# Antibody Fv design against a Bacteroidota four helix bundle protein

Target sequence: MSTVGDIRLLSWVVDKLHEHKRKNKEQTNEAIASIHAAWSATYNYLRNEDGKYIPNEKLSNLWNEAARCTRLINAGLASQLQDKSRFWIHPELPRQNRILKLTEIMDEVERLNKKFIKKN

Starting Fv, numbered sequentially along each chain: VH: EVQLVESGGGLVQPGGSLRLSCAASGFEFHIADMSWVRQAPGKGLEWVSVITAEGLIDYADSVKGRFTISRHNSKNTLYLQMNSLRAEDTAVYYCARDDRKDPVWGQGTTVTVSS VL: DIVMTQSPSFLSASVGDRVTITCRASQGIDSYYLAWYQQKPGKAPKLLIYAASSLASGVPSRFSGSGSGTEFTLTISSLQPEDFATYYCQQDQLGYPTTFGQGTKLEIK

All structures and effects below came from computational prediction, and real binding may differ.

## 1. Heavy-chain I57->Y

Heavy-chain I57->Y, in CDR-H2, was predicted to be severely damaging. The isoleucine had hydrogen-bonded to target R95 through its backbone, and with tyrosine the complex could not be modelled reliably. Tyrosine offers the same backbone groups, so its bulk may have disturbed the loop. The starting design remained the template.

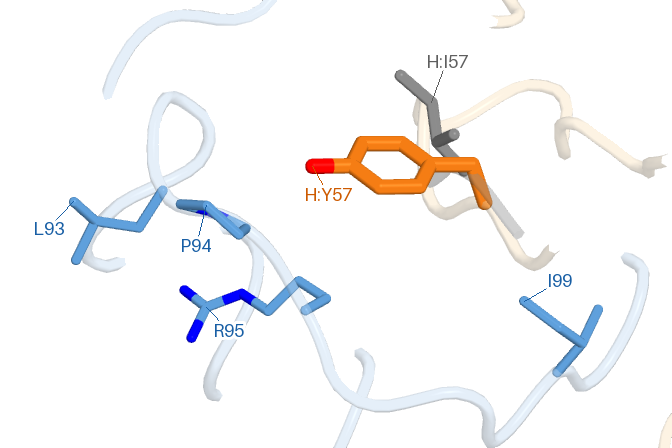
Heavy-chain I57->Y near target R95 and I99, with the old side chain gray, the new one orange and target residues blue. Only one of the repeated predictions is pictured each time, with dashes for its possible hydrogen bonds; the description keeps to bonds found in a majority of the models.

## 2. Heavy-chain L56->F

The modelled interaction got stronger with heavy-chain L56->F. This CDR-H2 leucine had rested against target F87, R95 and I99, whereas phenylalanine lay along R95, N97 and R98. A flat ring may suit the long arginine side chains of this target loop. The gain came despite the loss of the heavy-chain I57 backbone bond, and the variant became the template.

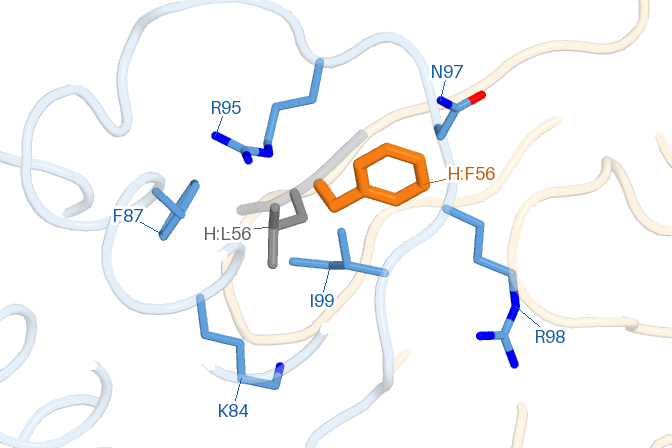
Heavy-chain L56->F with target F87, R95, N97, R98 and I99.

## 3. Heavy-chain H30->F and G55->F

Together, heavy-chain H30->F and G55->F were expected to enhance affinity greatly. In CDR-H1, histidine had met only target R47, while F30 also covered Y43 and L46 on the same helix. In CDR-H2, glycine had grazed target Y53, while F55 reached L46 and the loop residues E49, G51, K52 and Y53.

Heavy-chain framework residues H72 and N73 also gained hydrogen bonds to target D50 and the E49 backbone, respectively, although heavy-chain E28 lost its salt bridge to R47. Burial of more nonpolar surface probably helped, but the rings' separate contributions were unclear. Both entered the template.

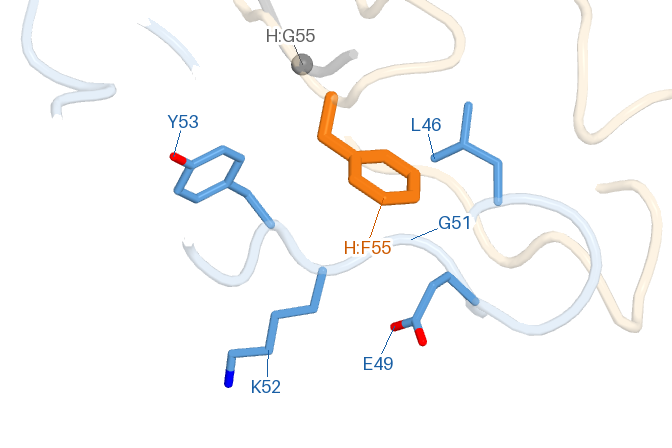
Heavy-chain G55->F with target L46, E49, G51, K52 and Y53.

## 4. Heavy-chain D58->P and R100->D

Pairing heavy-chain D58->P with R100->D made the modelled interaction much weaker. In CDR-H3, R100 had formed a salt bridge with target E104, and aspartate instead put a negative charge beside E104 and D107. In CDR-H2, D58 had no consistent partner in the template; proline touched target Q96, while heavy-chain F55 lost part of its footprint. Charge repulsion, a backbone constrained by proline, or both could have been responsible. Neither edit was kept.

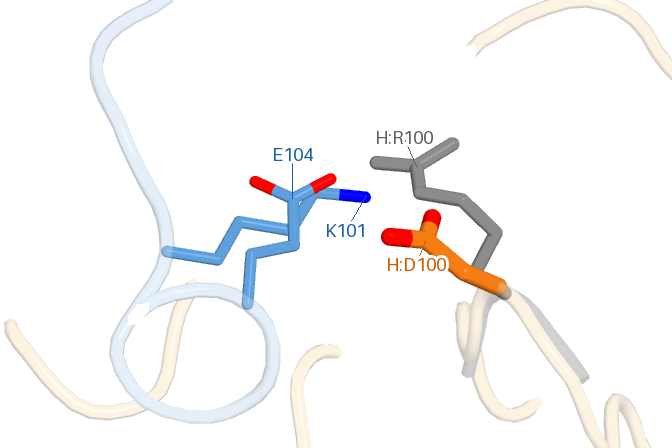
Heavy-chain R100->D with target K101 and E104.

## 5. Heavy-chain F30->M

A large drop in predicted affinity followed heavy-chain F30->M. Methionine retained target R47 but gave up Y43 and L46, and the return of the salt bridge from heavy-chain E28 to R47 did not compensate. A flexible chain apparently could not cover the helix as the ring had, and F30 stayed.

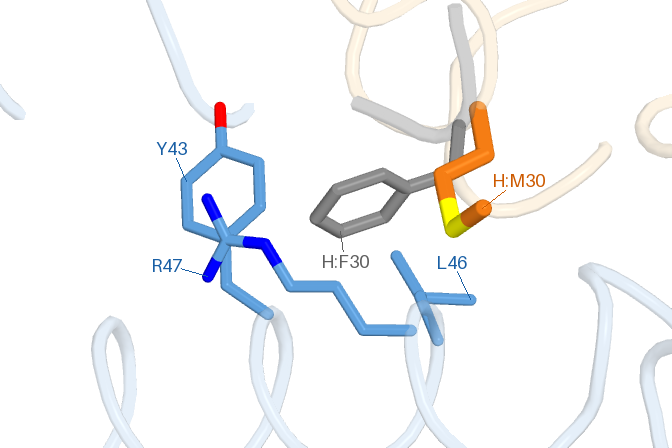
Heavy-chain F30->M with target Y43, L46 and R47.

## 6. Heavy-chain F30->Y

Heavy-chain F30->Y was expected to reduce affinity. Tyrosine still touched target L46 and R47 and added a hydrogen bond to R47, but lost Y43. The hydrogen bond from heavy-chain E28 to Y43 also disappeared. Accommodating the hydroxyl may have moved the ring away from its best position, so aromatic character alone seemed insufficient. The template was unchanged.

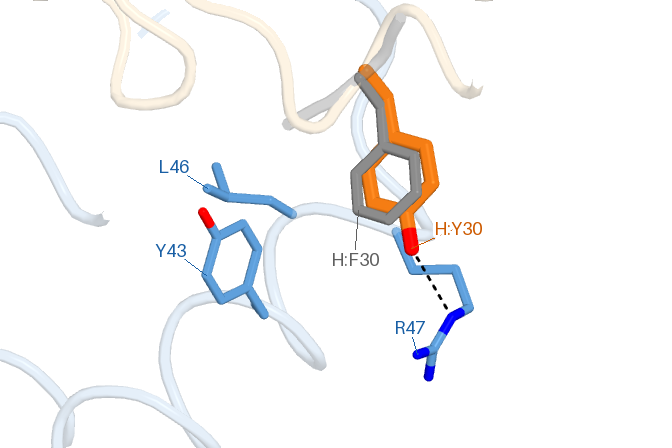
Heavy-chain F30->Y beside target Y43, L46 and R47.

## 7. Heavy-chain F30->D and D33->Y

The CDR-H1 combination of heavy-chain F30->D and D33->Y was predicted to be highly damaging. No dependable binding arrangement emerged, leaving no new contacts to interpret. Aspartate removed the ring that had covered target Y43, L46 and R47, while tyrosine replaced a small acid next to target K101. Either could have upset the interface, and both were dropped.

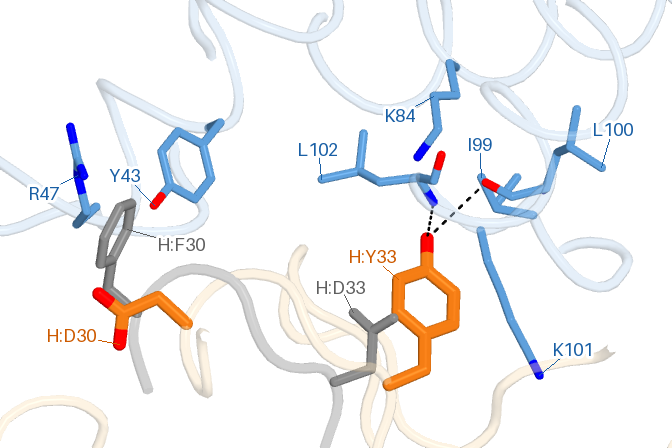
Heavy-chain F30->D and D33->Y with target Y43, R47 and K101.

## 8. Heavy-chain D33->G and E54->S

Predicted affinity fell sharply with heavy-chain D33->G and E54->S, and the Fv's placement again became uncertain. D33 had lain against target K101. E54, in CDR-H2, had nestled among target T42, K84, W88 and L102, with a salt bridge to K84 and a hydrogen bond to W88. Serine is short and uncharged, so it probably could not replace those bonds, though the glycine may also have contributed. The variant was discarded.

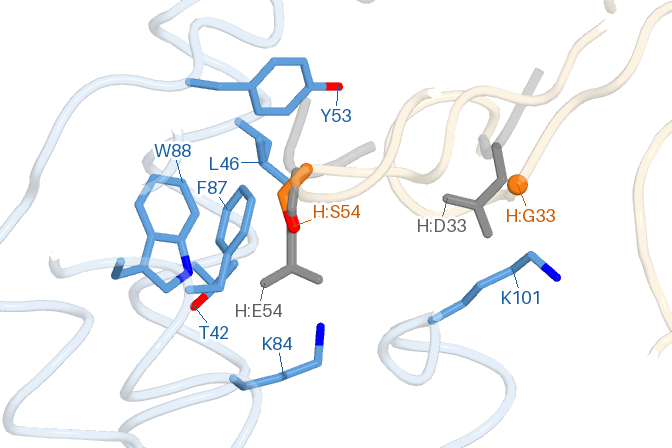
Heavy-chain D33->G and E54->S with target T42, K84, W88 and K101.

## 9. Heavy-chain F56->A and light-chain G95->W

Heavy-chain F56->A with light-chain G95->W was predicted to be tolerated. In the template, F56 by then lay against target F87, R98 and I99, and alanine kept F87 and I99. In CDR-L3, glycine had only skirted target N97 and R98, whereas tryptophan leaned on Q80 and N97. A gain at one site may have offset a loss at the other, or both may have mattered little. Neither edit was carried forward.

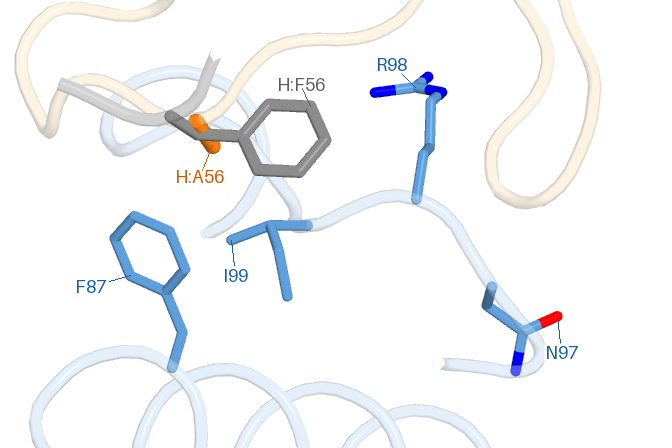
Heavy-chain F56->A with target F87, R98 and I99.

## 10. Light-chain L94->Y and G95->S

The modelled interaction stayed about the same with light-chain L94->Y and G95->S. Tyrosine preserved the leucine's contacts with target Q80 and L100, and exchanged close contact with R98 for a hydrogen bond made through the backbone. Serine, like glycine, only brushed target N97. CDR-L3 seemed to have room for these side chains without profiting from the pair, and the template stood.

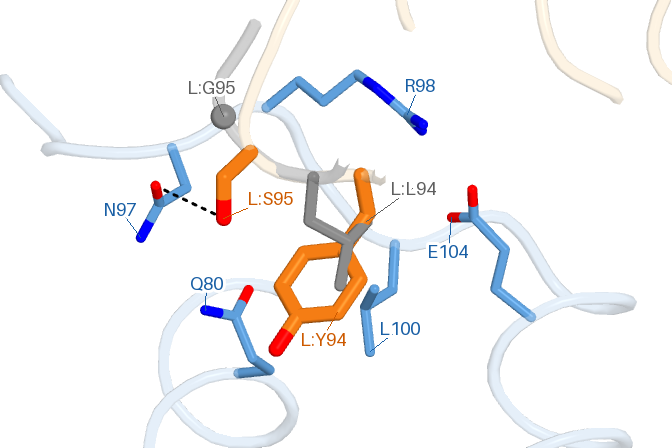
Light-chain L94->Y and G95->S with target Q80, N97, R98 and L100, the old binder overlaid on the new pose.

## 11. Light-chain D92->S

Light-chain D92->S left predicted affinity essentially unchanged. This CDR-L3 aspartate had formed salt bridges with target R98 and K101, but also sat near the negatively charged E104. Serine gave up the bridges and only just reached E104. Relief from repulsion may have balanced the lost attraction, perhaps helped by a new salt bridge from heavy-chain R100 to target D107. The template kept D92.

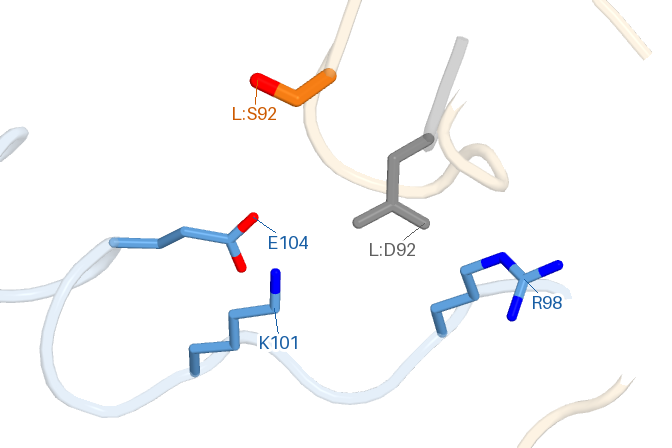
Light-chain D92->S with target R98, K101 and E104.

## 12. Heavy-chain F30->L and F55->A

With heavy-chain F30->L and F55->A, the modelled interaction got far weaker. Leucine held on to target L46 and R47 but missed Y43, as methionine and tyrosine had. Alanine retained only target Y53 from the broad F55 footprint, and the framework hydrogen bonds from heavy-chain H72 and N73 noted in variant 3 were lost. This suggested that the rings also helped seat the framework against the target loop. Both phenylalanines stayed.

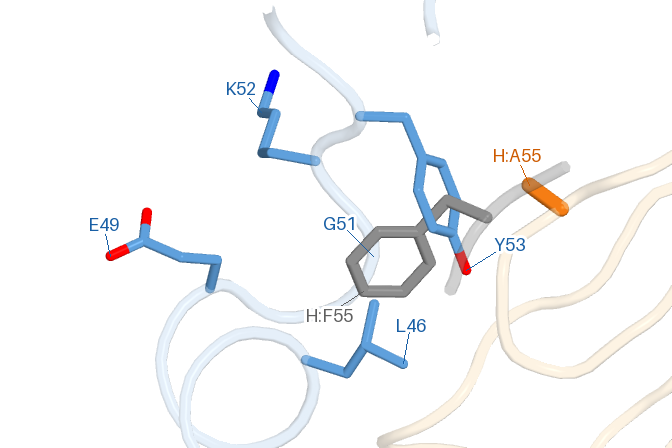
Heavy-chain F55->A with target L46, E49, G51, K52 and Y53.

## 13. Heavy-chain F56->W

Heavy-chain F56->W was predicted to be tolerated, with no clear gain. Tryptophan met the same target residues as phenylalanine: F87, R98 and I99. The site apparently had space for the larger ring but offered it nothing further, so F56 remained.

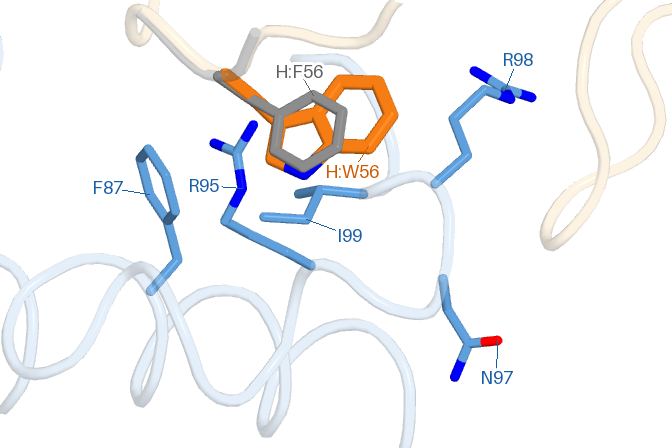
Heavy-chain F56->W with target F87, R98 and I99.

## 14. Light-chain D30->S and G95->S

Combining light-chain D30->S and G95->S was predicted to be advantageous. Position 30, in CDR-L1, had no lasting target contact before or after. S95 hydrogen-bonded to target N97, which glycine had only skimmed. Light-chain L94 gained contact with N97 and a bond between its backbone and that of R98, while heavy-chain K101 gained a salt bridge to target E110.

A closer fit of CDR-L3 may explain the result. However, G95->S had brought no gain alongside L94->Y, and neither serine was tested alone. This variant became the template.

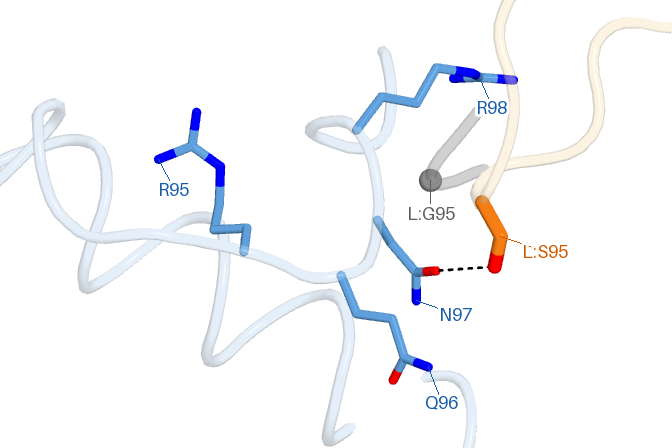
Light-chain G95->S with target Q96, N97 and R98.

## 15. Heavy-chain E54->V

Heavy-chain E54->V was expected to reduce affinity substantially. Valine touched target F87 and W88 but lost the glutamate's salt bridge to K84, hydrogen bond to W88 and contacts with T42 and L102. The Fv also shifted on the target. Despite its aromatic surroundings, this site appeared to need a long acidic side chain, consistent with variant 8. The edit was rejected.

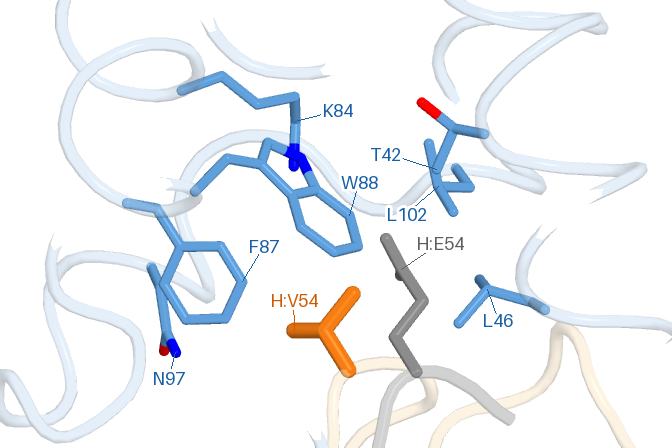
Heavy-chain E54->V with target T42, K84, F87, W88 and L102.

## Final design and target preferences

Variant 14 was the best overall, with a confidently modelled interface and much higher predicted affinity than the start. It carried heavy-chain H30->F, G55->F and L56->F, and light-chain D30->S and G95->S.

Final sequence: VH: EVQLVESGGGLVQPGGSLRLSCAASGFEFFIADMSWVRQAPGKGLEWVSVITAEFFIDYADSVKGRFTISRHNSKNTLYLQMNSLRAEDTAVYYCARDDRKDPVWGQGTTVTVSS VL: DIVMTQSPSFLSASVGDRVTITCRASQGISSYYLAWYQQKPGKAPKLLIYAASSLASGVPSRFSGSGSGTEFTLTISSLQPEDFATYYCQQDQLSYPTTFGQGTKLEIK

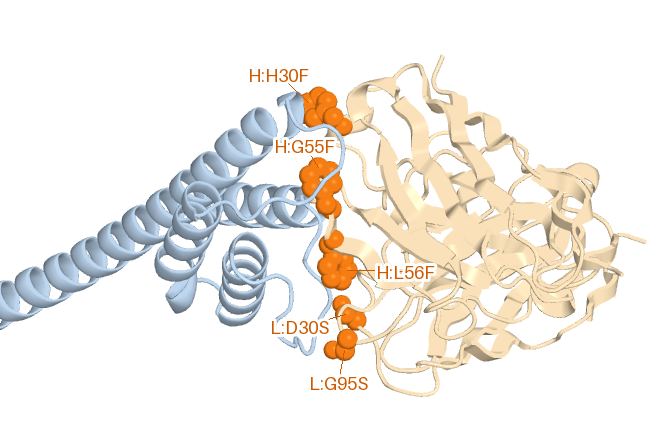
The final complex, with the target pale blue, the binder pale orange and side chains that differ from the start as orange spheres.

The predictions favored phenylalanine at heavy-chain 30 over target Y43, L46 and R47, glutamate at heavy-chain 54 against target K84 and W88, and, on evidence from paired edits, phenylalanine at heavy-chain 55 along target L46 and the E49–Y53 loop. Either phenylalanine or tryptophan suited heavy-chain 56, beside target F87, R98 and I99. More tentatively, they favored heavy-chain D33 near target K101, basic CDR-H3 residues facing target E104, D107 and E110, and serines at light-chain 30 and 95, the latter beside target N97.

CDR-L3 appeared comparatively forgiving. The predictions argued against replacing heavy-chain F30 or E54, placing tyrosine at heavy-chain 57 and, less certainly, shrinking heavy-chain F55 or pointing an acid at target E104 and D107 from heavy-chain 100.